Side-chain changes in a nanobody against a DUF7678 domain-containing protein

The starting design is a nanobody (VHH) modelled against a DUF7678 domain-containing protein from Coriobacteriia. Structures and outcomes are all computed, so each reported shift in binding is a prediction rather than a measurement. Residues are numbered sequentially along each chain, not by an antibody scheme.

Target sequence: MEINRKKFDAGRSNWVHGEHEGYTYEAKVFKAPSQFGIPTPRFQDGGNVSKLCVRDQFGQEVYAFDRGQDLATDEGLEAALQIVAALEAVFVGTMDEAAAQWVRDVATEFGFKRGNVAPEDCAADPWDYCRFTVCRVTYEVHDYRLSIVGQE

Starting design: QVQLQESGGGLVQAGGSLRLSCAASEHDSNILIAGWFRQAPGKEREFVAAIRVLGGNTYYADSVKGRFTISRDNAKRTQYLQMSSLKPEDTAVYYCAAGTEINLGNIGAGYKYWGQGTQVTVSS

Co-folded model of the target and the binder:
């Protein structure tokens, strides 16, 4: 994913833009989540992206969010979720070591060996949401429910 | 599409034992939990036992704890319910089930695949 962040890094704007898999985007981003952001699995009350516009290869707007979802096609929503996840990772960062250990604790309740668990993501409470990989299989937990979401 | 087939049901006297088997027609790598349920005439279907495919942890309804044992042979895609100290109140149609989700808040919820059932009758 391409991120043009020159103005952001200079402290002159909270806007970034770029390209992702044939889609172009413009986003207002912050280094912390807020109630005005797009909800994400990690930040269910609002993420760090407060405004987002996504356009397809023909320039057609396929997703728009400004303190609420204004437009979403099925393809536009899927692209937007990927862009938001990447912007969250870049500007907020990934989970810290304490959160990673909590994810391992959750995984052990499902019978996984702690040392085999590779934590990937979680909400503030990993029982509400977390994701981890064991032996090339990726799992998610949502509200005490475990399922497979990917396999290599 | 996964299909489940129960076998081993029948008539047994109170205090007796019976072993149910359930085989899956094909592998589904997303199956995470295997379970047994039962439904007596005029009653709602109820959870009996479950076993995680990974790790082998087991769960039992209070009414069968200490009397029933669930097990699974992952290579054969087969789960078993060993029933002992059977009571007339255990009389029901027994269903095997398999799920792609483990719900620790309600271990009896979210099962995706179901067998057609096998009758177990416990005479007094």
């Amino acid at each position: 994913m391409e991120i043009n962040r020159k103005k952001f890094d200079a402290g002159r704007s909270n806007w970034v833009h770029g390209e992702h898999e044939g889609y172009t985007y413009e986003a207002k981003v912050f280094k912390a989540p807020s109630q005005f952001g797009i909800p994400t699995p990690r930040f269910q009350d609002g993420g760090n992206v407060s405004k987002l516009c996504v356009r397809d290869q023909f320039g057609q707007e396929v997703y728009a969010f400004d303190r609420g979802q204004d437009l979403a096609t099925d393809e536009g929503l899927e692209a937007a979720l990927q862009i938001v996840a990447a912007l969250e990772a870049v500007f907020v960062g990934t989970m810290d070591e304490a959160a990673a250990q909590w994810v391992r604790d959750v995984a052990t309740e499902f019978g996984f060996k702690r040392g085999n668990v590779a934590p990937e993501d979680c909400a503030a409470d990993p029982w509400d949401y977390c994701r981890f990989t064991v032996c090339r299989v990726t799992y998610e937990v949502h509200d005490y429910r475990l399922s497979i979401v990917g396999q290599e | 599409q996964v299909q489940l087939q129960e076998s081993g049901g029948g008539l047994v006297q109170a205090g007796g034992s019976l072993r149910l088997s359930c085989a899956a027609s094909e592998h589904d790598s997303n199956i995470l939990i295997a379970g047994w349920f039962r439904q007596a005439p005029g009653k709602e279907r109820e959870f009996v036992a479950a076993i995680r495919v990974l790790g082998g942890n087991t769960y039992y309804a209070d009414s069968v704890k200490g009397r029933f044992t669930i097990s699974r042979d992952n290579a054969k895609r087969t789960q078993y319910l060993q029933m002992s100290s059977l009571k007339p109140e255990d009389t029901a149609v027994y269903y095997c089930a398999a799920g792609t989700e483990i719900n620790l808040g309600n271990i009896g919820a979210g099962y995706k695949y179901w067998g057609q059932g096998t009758q177990v009758t416990v005479s007094s």

The binder's CDR3 runs along a target strand, with Ile102 and Leu104 forming backbone hydrogen bonds to target Leu146 and Tyr144. The Ile102 side chain lies against target Phe110 and Leu146, and that of Leu104 against Glu109, Phe110 and Trp127. Binder Glu101 and Asn103 flank target Arg145, Glu101 through a salt bridge. In CDR1, Leu32 covers target Leu146, Ser147 and Ile148, while Ser29 and Asn30 hydrogen-bond to Gln151. In CDR2, Arg52 hydrogen-bonds to the backbone of the target's helical Glu109 and Phe110, and Leu54 meets Phe112. Each candidate is made from, and compared with, the best design so far.

1. N103M, in CDR3, is predicted to diminish binding. Methionine lies against target Arg145 as asparagine does, but the salt bridge from binder Glu101 to that arginine disappears, while binder Ser29 gains a backbone hydrogen bond to target Gln151. The longer, nonpolar side chain may disturb the neighbouring charge pair. Asn103 stays.

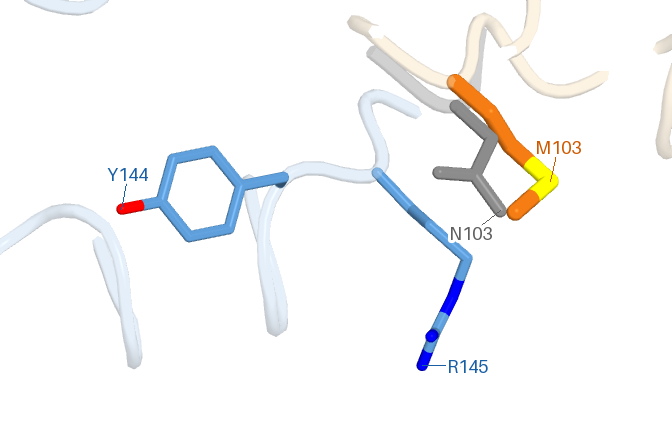
Close-up of N103M with target Tyr144 and Arg145, showing the old side chain in gray, the new one in orange and the target's residues in blue. Dashes in these pictures mark polar contacts in a single prediction; the description keeps to bonds found in a majority of the models.

2. For L32S, in CDR1, the predicted effect is strongly negative. Leucine covers target Leu146, Ser147 and Ile148, whereas with serine the binder cannot be placed reliably. A small hydroxyl side chain probably leaves this largely hydrophobic stretch of strand uncovered. Leu32 is retained.

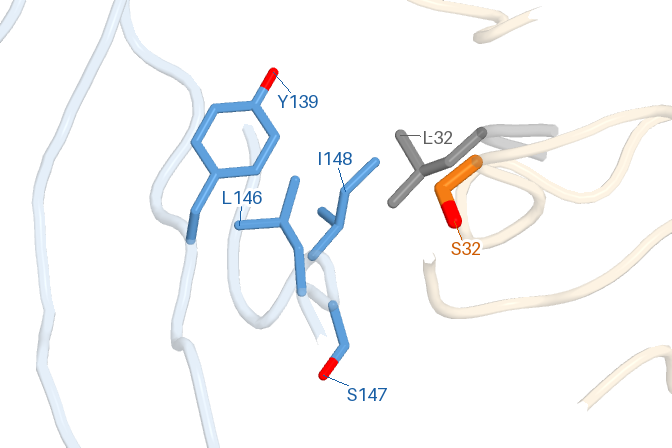
Close-up of L32S with target Tyr139, Leu146, Ser147 and Ile148.

3. The candidate with E101L and L104M, both in CDR3, is predicted to bind far worse. No dependable pose emerges. Leucine at 101 cannot form the salt bridge to target Arg145, and methionine puts a longer, more flexible chain where Leu104 meets target Glu109, Phe110 and Trp127. Either change could be responsible, and neither is kept.

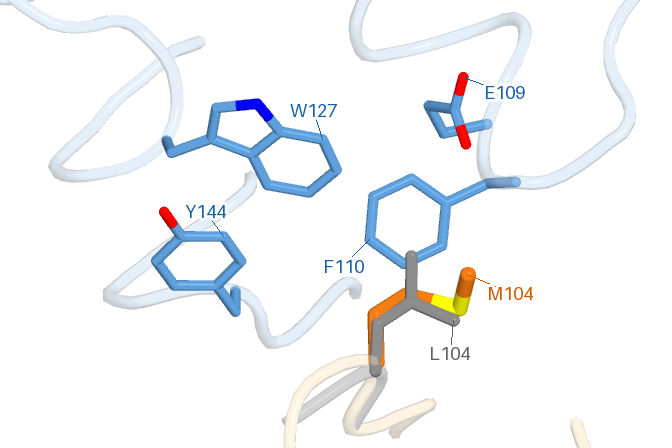
Close-up of L104M with target Glu109, Phe110, Trp127 and Tyr144.

4. Together, N57R in CDR2 and G105R in CDR3 are predicted to boost binding. Gly105 only grazes target Tyr144, whereas Arg105 rests against it and forms a salt bridge with Asp143 in the same loop. Asn57 brushes target Gly111, and Arg57 makes no persistent contact in this model. The new charge pair is a plausible source of the gain, although neither change is tested alone. This candidate becomes the best design so far.

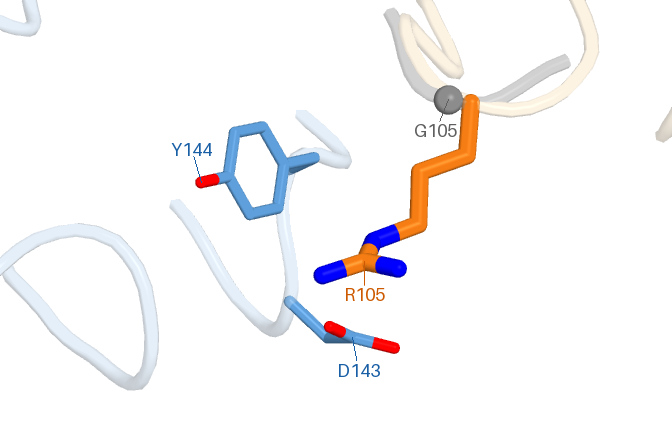
Close-up of G105R with target Asp143 and Tyr144.

5. I102F, in CDR3, is predicted to diminish binding sharply. Phenylalanine keeps isoleucine's contacts with target Phe110 and Leu146, including the backbone hydrogen bond, though binder Arg52 loses its bond to the target's Glu109 backbone. So small a difference does not explain so large a drop; the ring may simply be too bulky here. Ile102 remains.

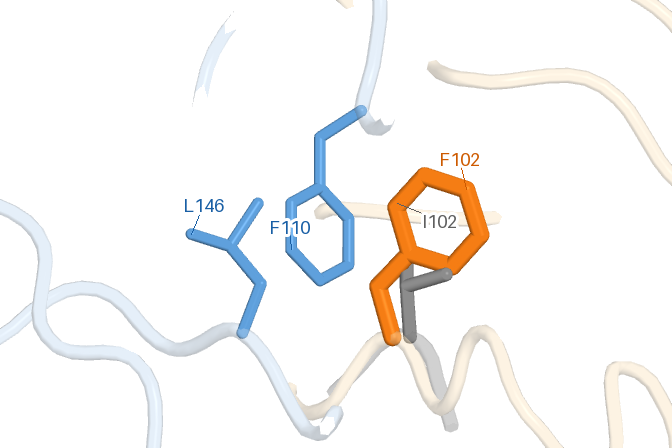
Close-up of I102F with target Phe110 and Leu146.

6. With I102T, predicted binding is about unchanged. Threonine keeps the contact with target Phe110 and the backbone bond to Leu146, but no longer nestles against Leu146. Elsewhere, binder Leu54 gains contact with target Tyr139, and binder Arg52 loses its bond to the Phe110 backbone. Threonine is β-branched like isoleucine, which suggests that a compact shape matters more here than being wholly nonpolar. The change is not adopted.

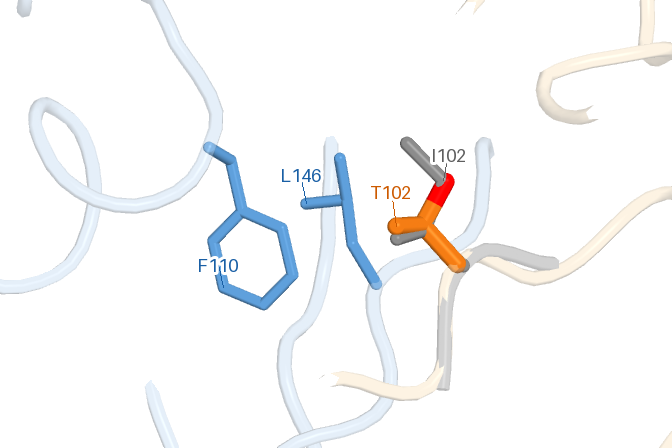
Close-up of I102T with target Phe110 and Leu146.

7. The predicted effect of I102R is strongly negative. The complex has no reliable arrangement once arginine replaces the isoleucine beside target Phe110 and Leu146. A long, charged side chain is likely a poor match for these hydrophobic neighbours, and the result fits the size limit suggested by phenylalanine. Ile102 again stays.

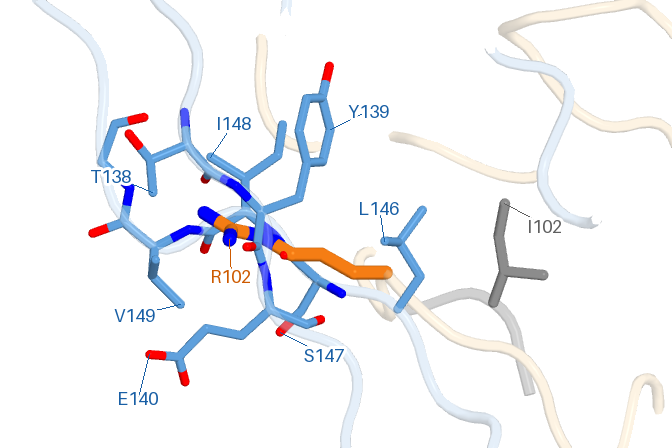
Close-up of I102R, with the variant laid onto the earlier design's pose, showing target Thr138 to Glu140 and Leu146 to Gly150.

8. L104V, in CDR3, makes little difference to predicted binding. Like leucine, valine touches target Phe110 and Trp127 and keeps the backbone hydrogen bond to Tyr144, and it now also lies against that tyrosine. A smaller aliphatic side chain appears to serve equally well among these aromatic residues. With no gain, Leu104 is kept.

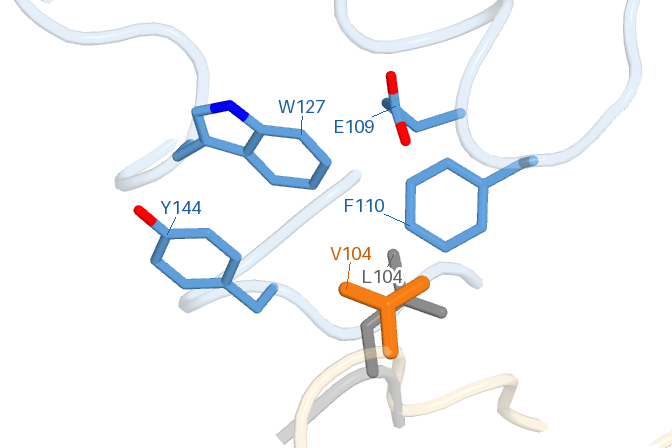
Close-up of L104V with target Glu109, Phe110, Trp127 and Tyr144.

9. The L104Y candidate is predicted to bind much worse. Leucine's fit against target Phe110 and Trp127 gives way to a model with no trustworthy placement. Since valine is tolerated, the likely problem is that tyrosine's ring and hydroxyl need more room than the site offers while the backbone is paired with target Tyr144. The change is discarded.

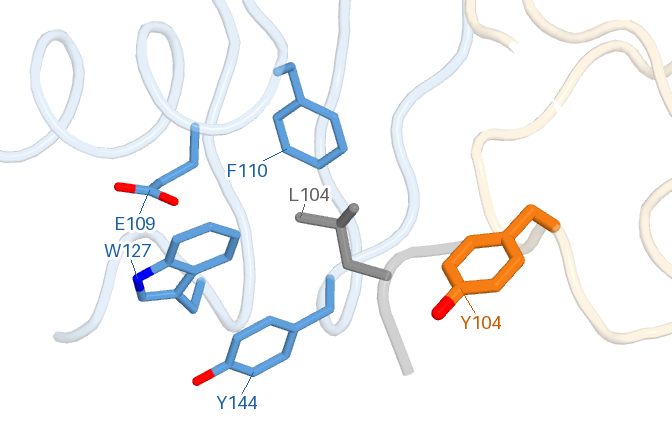
Close-up of L104Y, with the variant laid onto the earlier design's pose, showing target Glu109, Phe110, Trp127 and Tyr144.

10. Combining L32I in CDR1 with R105V in CDR3 has a negative predicted effect. Ile32 still meets target Leu146 and Ile148 but trades Ser147 for Tyr139. Val105 keeps contact with target Tyr144 and, being uncharged, gives up the salt bridge to Asp143. The hydrogen bond to the target's Glu109 backbone passes from binder Arg52 to Arg57, and Arg52 gains contact with target Phe112. The lost salt bridge is a plausible cause, but the two changes cannot be separated. Neither is carried forward.

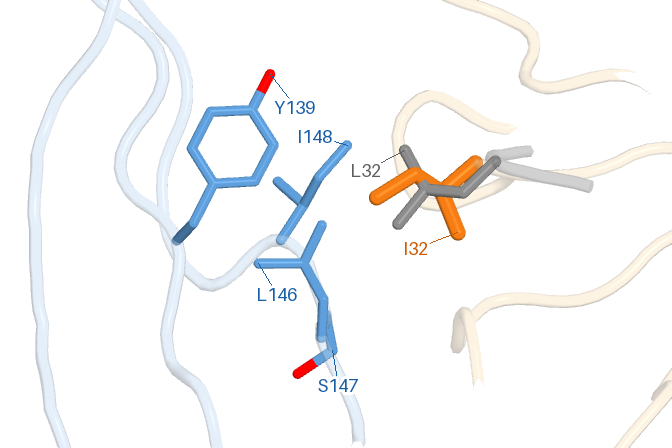
Close-up of L32I with target Tyr139, Leu146, Ser147 and Ile148.

11. E101W and L104M, both in CDR3, are together predicted to diminish binding greatly. The binder has no dependable position on the target. Tryptophan puts a large neutral ring in place of the carboxylate that pairs with target Arg145, while methionine alters the side chain facing Phe110 and Trp127. As in candidate 3, L104M accompanies the loss of Glu101, so its own effect is unknown. Both changes are dropped.

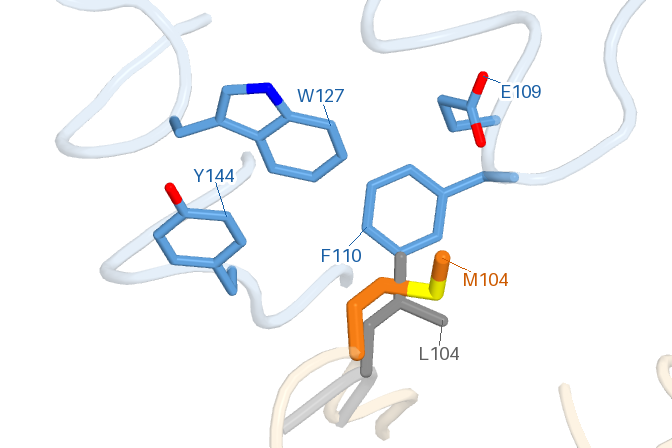
Close-up of L104M with target Glu109, Phe110, Trp127 and Tyr144.

12. For S29P, in CDR1, the predicted effect is neutral. In the best design so far, Ser29 only skims target Ile148 and Gln151, and proline settles against Gln151. Proline has no hydrogen bond donor, so this position seems not to depend on one. Ser29 is retained.

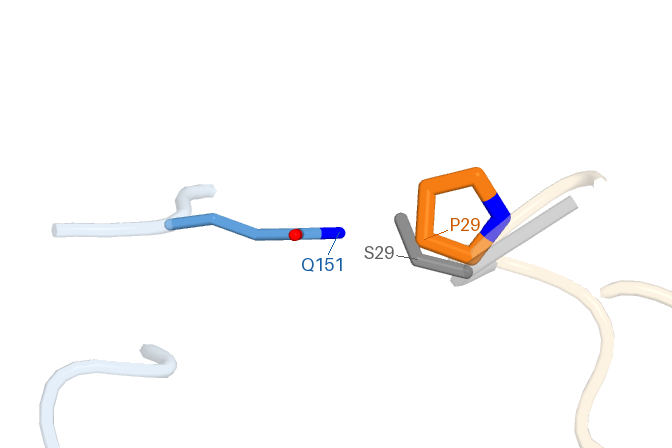
Close-up of S29P with target Gln151.

13. E101D, in CDR3, is predicted to bind far worse. Aspartate touches target Arg145 and Ser147 but does not form glutamate's salt bridge. Binder Leu32 also loses contact with target Leu146 and Ser147, and binder Ile102 no longer lies against Leu146. The charge is the same and the side chain is one methylene shorter, so reach appears to matter, both for the salt bridge and for seating the nearby hydrophobic residues. Glu101 stays.

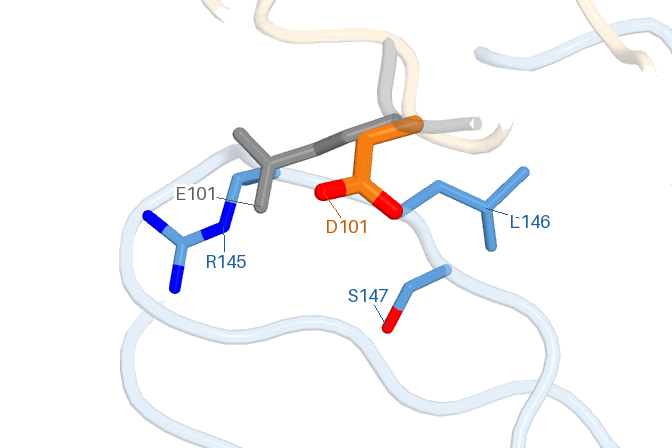
Close-up of E101D with target Arg145, Leu146 and Ser147.

14. The pairing of L54F in CDR2 with R105L in CDR3 is predicted to diminish binding. Leu54 has only glancing contact with target Phe112 and Tyr139, whereas Phe54 rests against Phe112. Leu105 stays against target Tyr144 but cannot form the salt bridge to Asp143. This echoes candidate 10 and points to the value of the charge at 105, though a cost from Phe54 cannot be excluded. Neither change is kept.

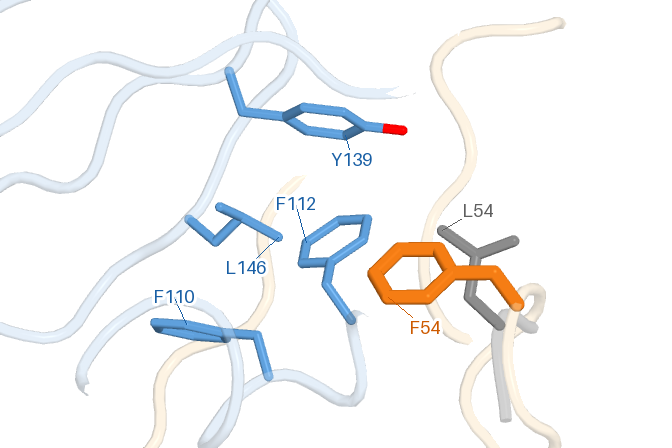
Close-up of L54F with target Phe110, Phe112, Tyr139 and Leu146.

15. The predicted effect of L54N, in CDR2, is positive. Leucine lightly touches target Phe112 and Tyr139, asparagine just reaches Tyr139, and binder Arg52 loses its bond to the target's Glu109 backbone. These contacts do not account for the gain. One possibility is that a polar amide suits a position that is scarcely buried in the interface. This candidate becomes the best design so far.

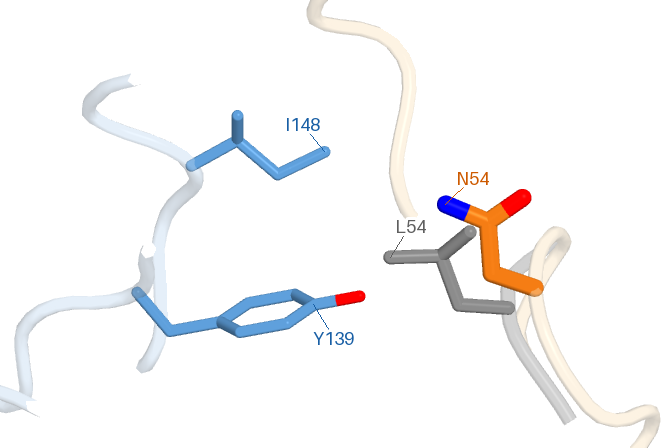
Close-up of L54N, with the old binder laid onto the new pose, showing target Tyr139 and Ile148.

16. R52W, in CDR2, is predicted to boost binding. Arginine hydrogen-bonds to the backbone of target Phe110 and Gly111. Tryptophan gives up the Gly111 bond, keeps the one to Phe110 and also lies against that residue. The indole probably suits this helix end because it combines a hydrogen bond donor with a broad nonpolar face. The change is carried forward.

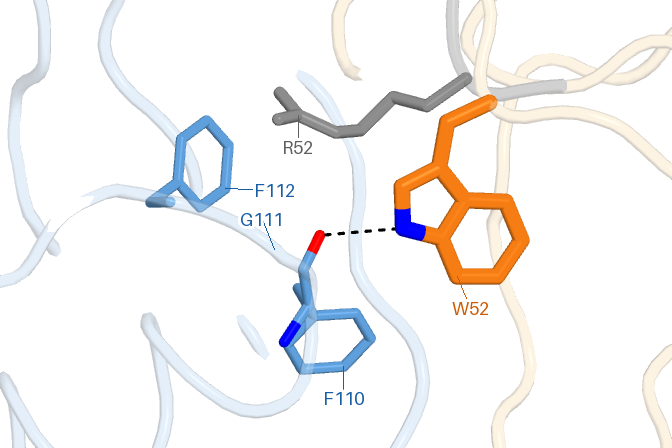
Close-up of R52W with target Phe110, Gly111 and Phe112.

The best design overall carries R52W, L54N, N57R and G105R and is predicted to bind far better than the starting design. Its interface is modelled with confidence, and in it binder Arg57 hydrogen-bonds to the backbone of target Glu109.

Final design: QVQLQESGGGLVQAGGSLRLSCAASEHDSNILIAGWFRQAPGKEREFVAAIWVNGGRTYYADSVKGRFTISRDNAKRTQYLQMSSLKPEDTAVYYCAAGTEINLRNIGAGYKYWGQGTQVTVSS

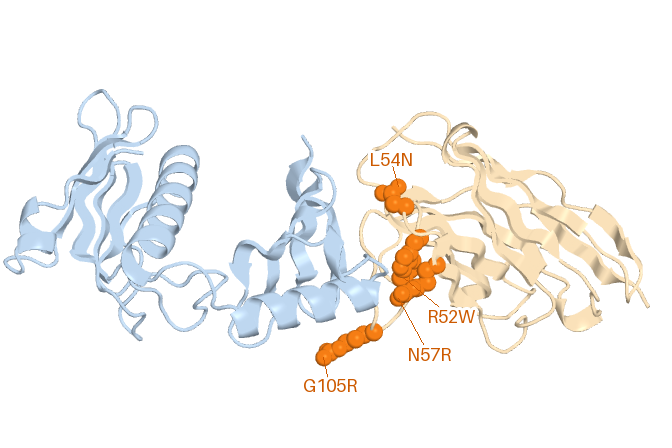
The whole final complex, with the target in pale blue, the binder in pale orange and the side chains that differ from the start as orange spheres.

For this target, the predictions favor a CDR3 whose backbone pairs with target Tyr144 and Leu146 and whose side chains there are compact: isoleucine or threonine at binder position 102, and leucine or valine at 104. Around this core they favor complementary charges, with binder Glu101 reaching target Arg145 and Asn103 beside it. Binder Arg105 opposite target Asp143 also appears useful, though it is only ever varied alongside another change.

In CDR1, the models favor leucine at 32 over the target's Leu146 to Ile148 strand, while position 29, near target Gln151, accepts serine or proline. In CDR2, they favor tryptophan at 52 against target Phe110 and asparagine over leucine at 54; the separate value of Arg57 is untested. The predictions argue against phenylalanine or arginine at 102, tyrosine at 104, serine at 32, methionine at 103, and shortening Glu101 to aspartate, and every candidate that removes the charge at 101 or 105 is predicted to bind worse.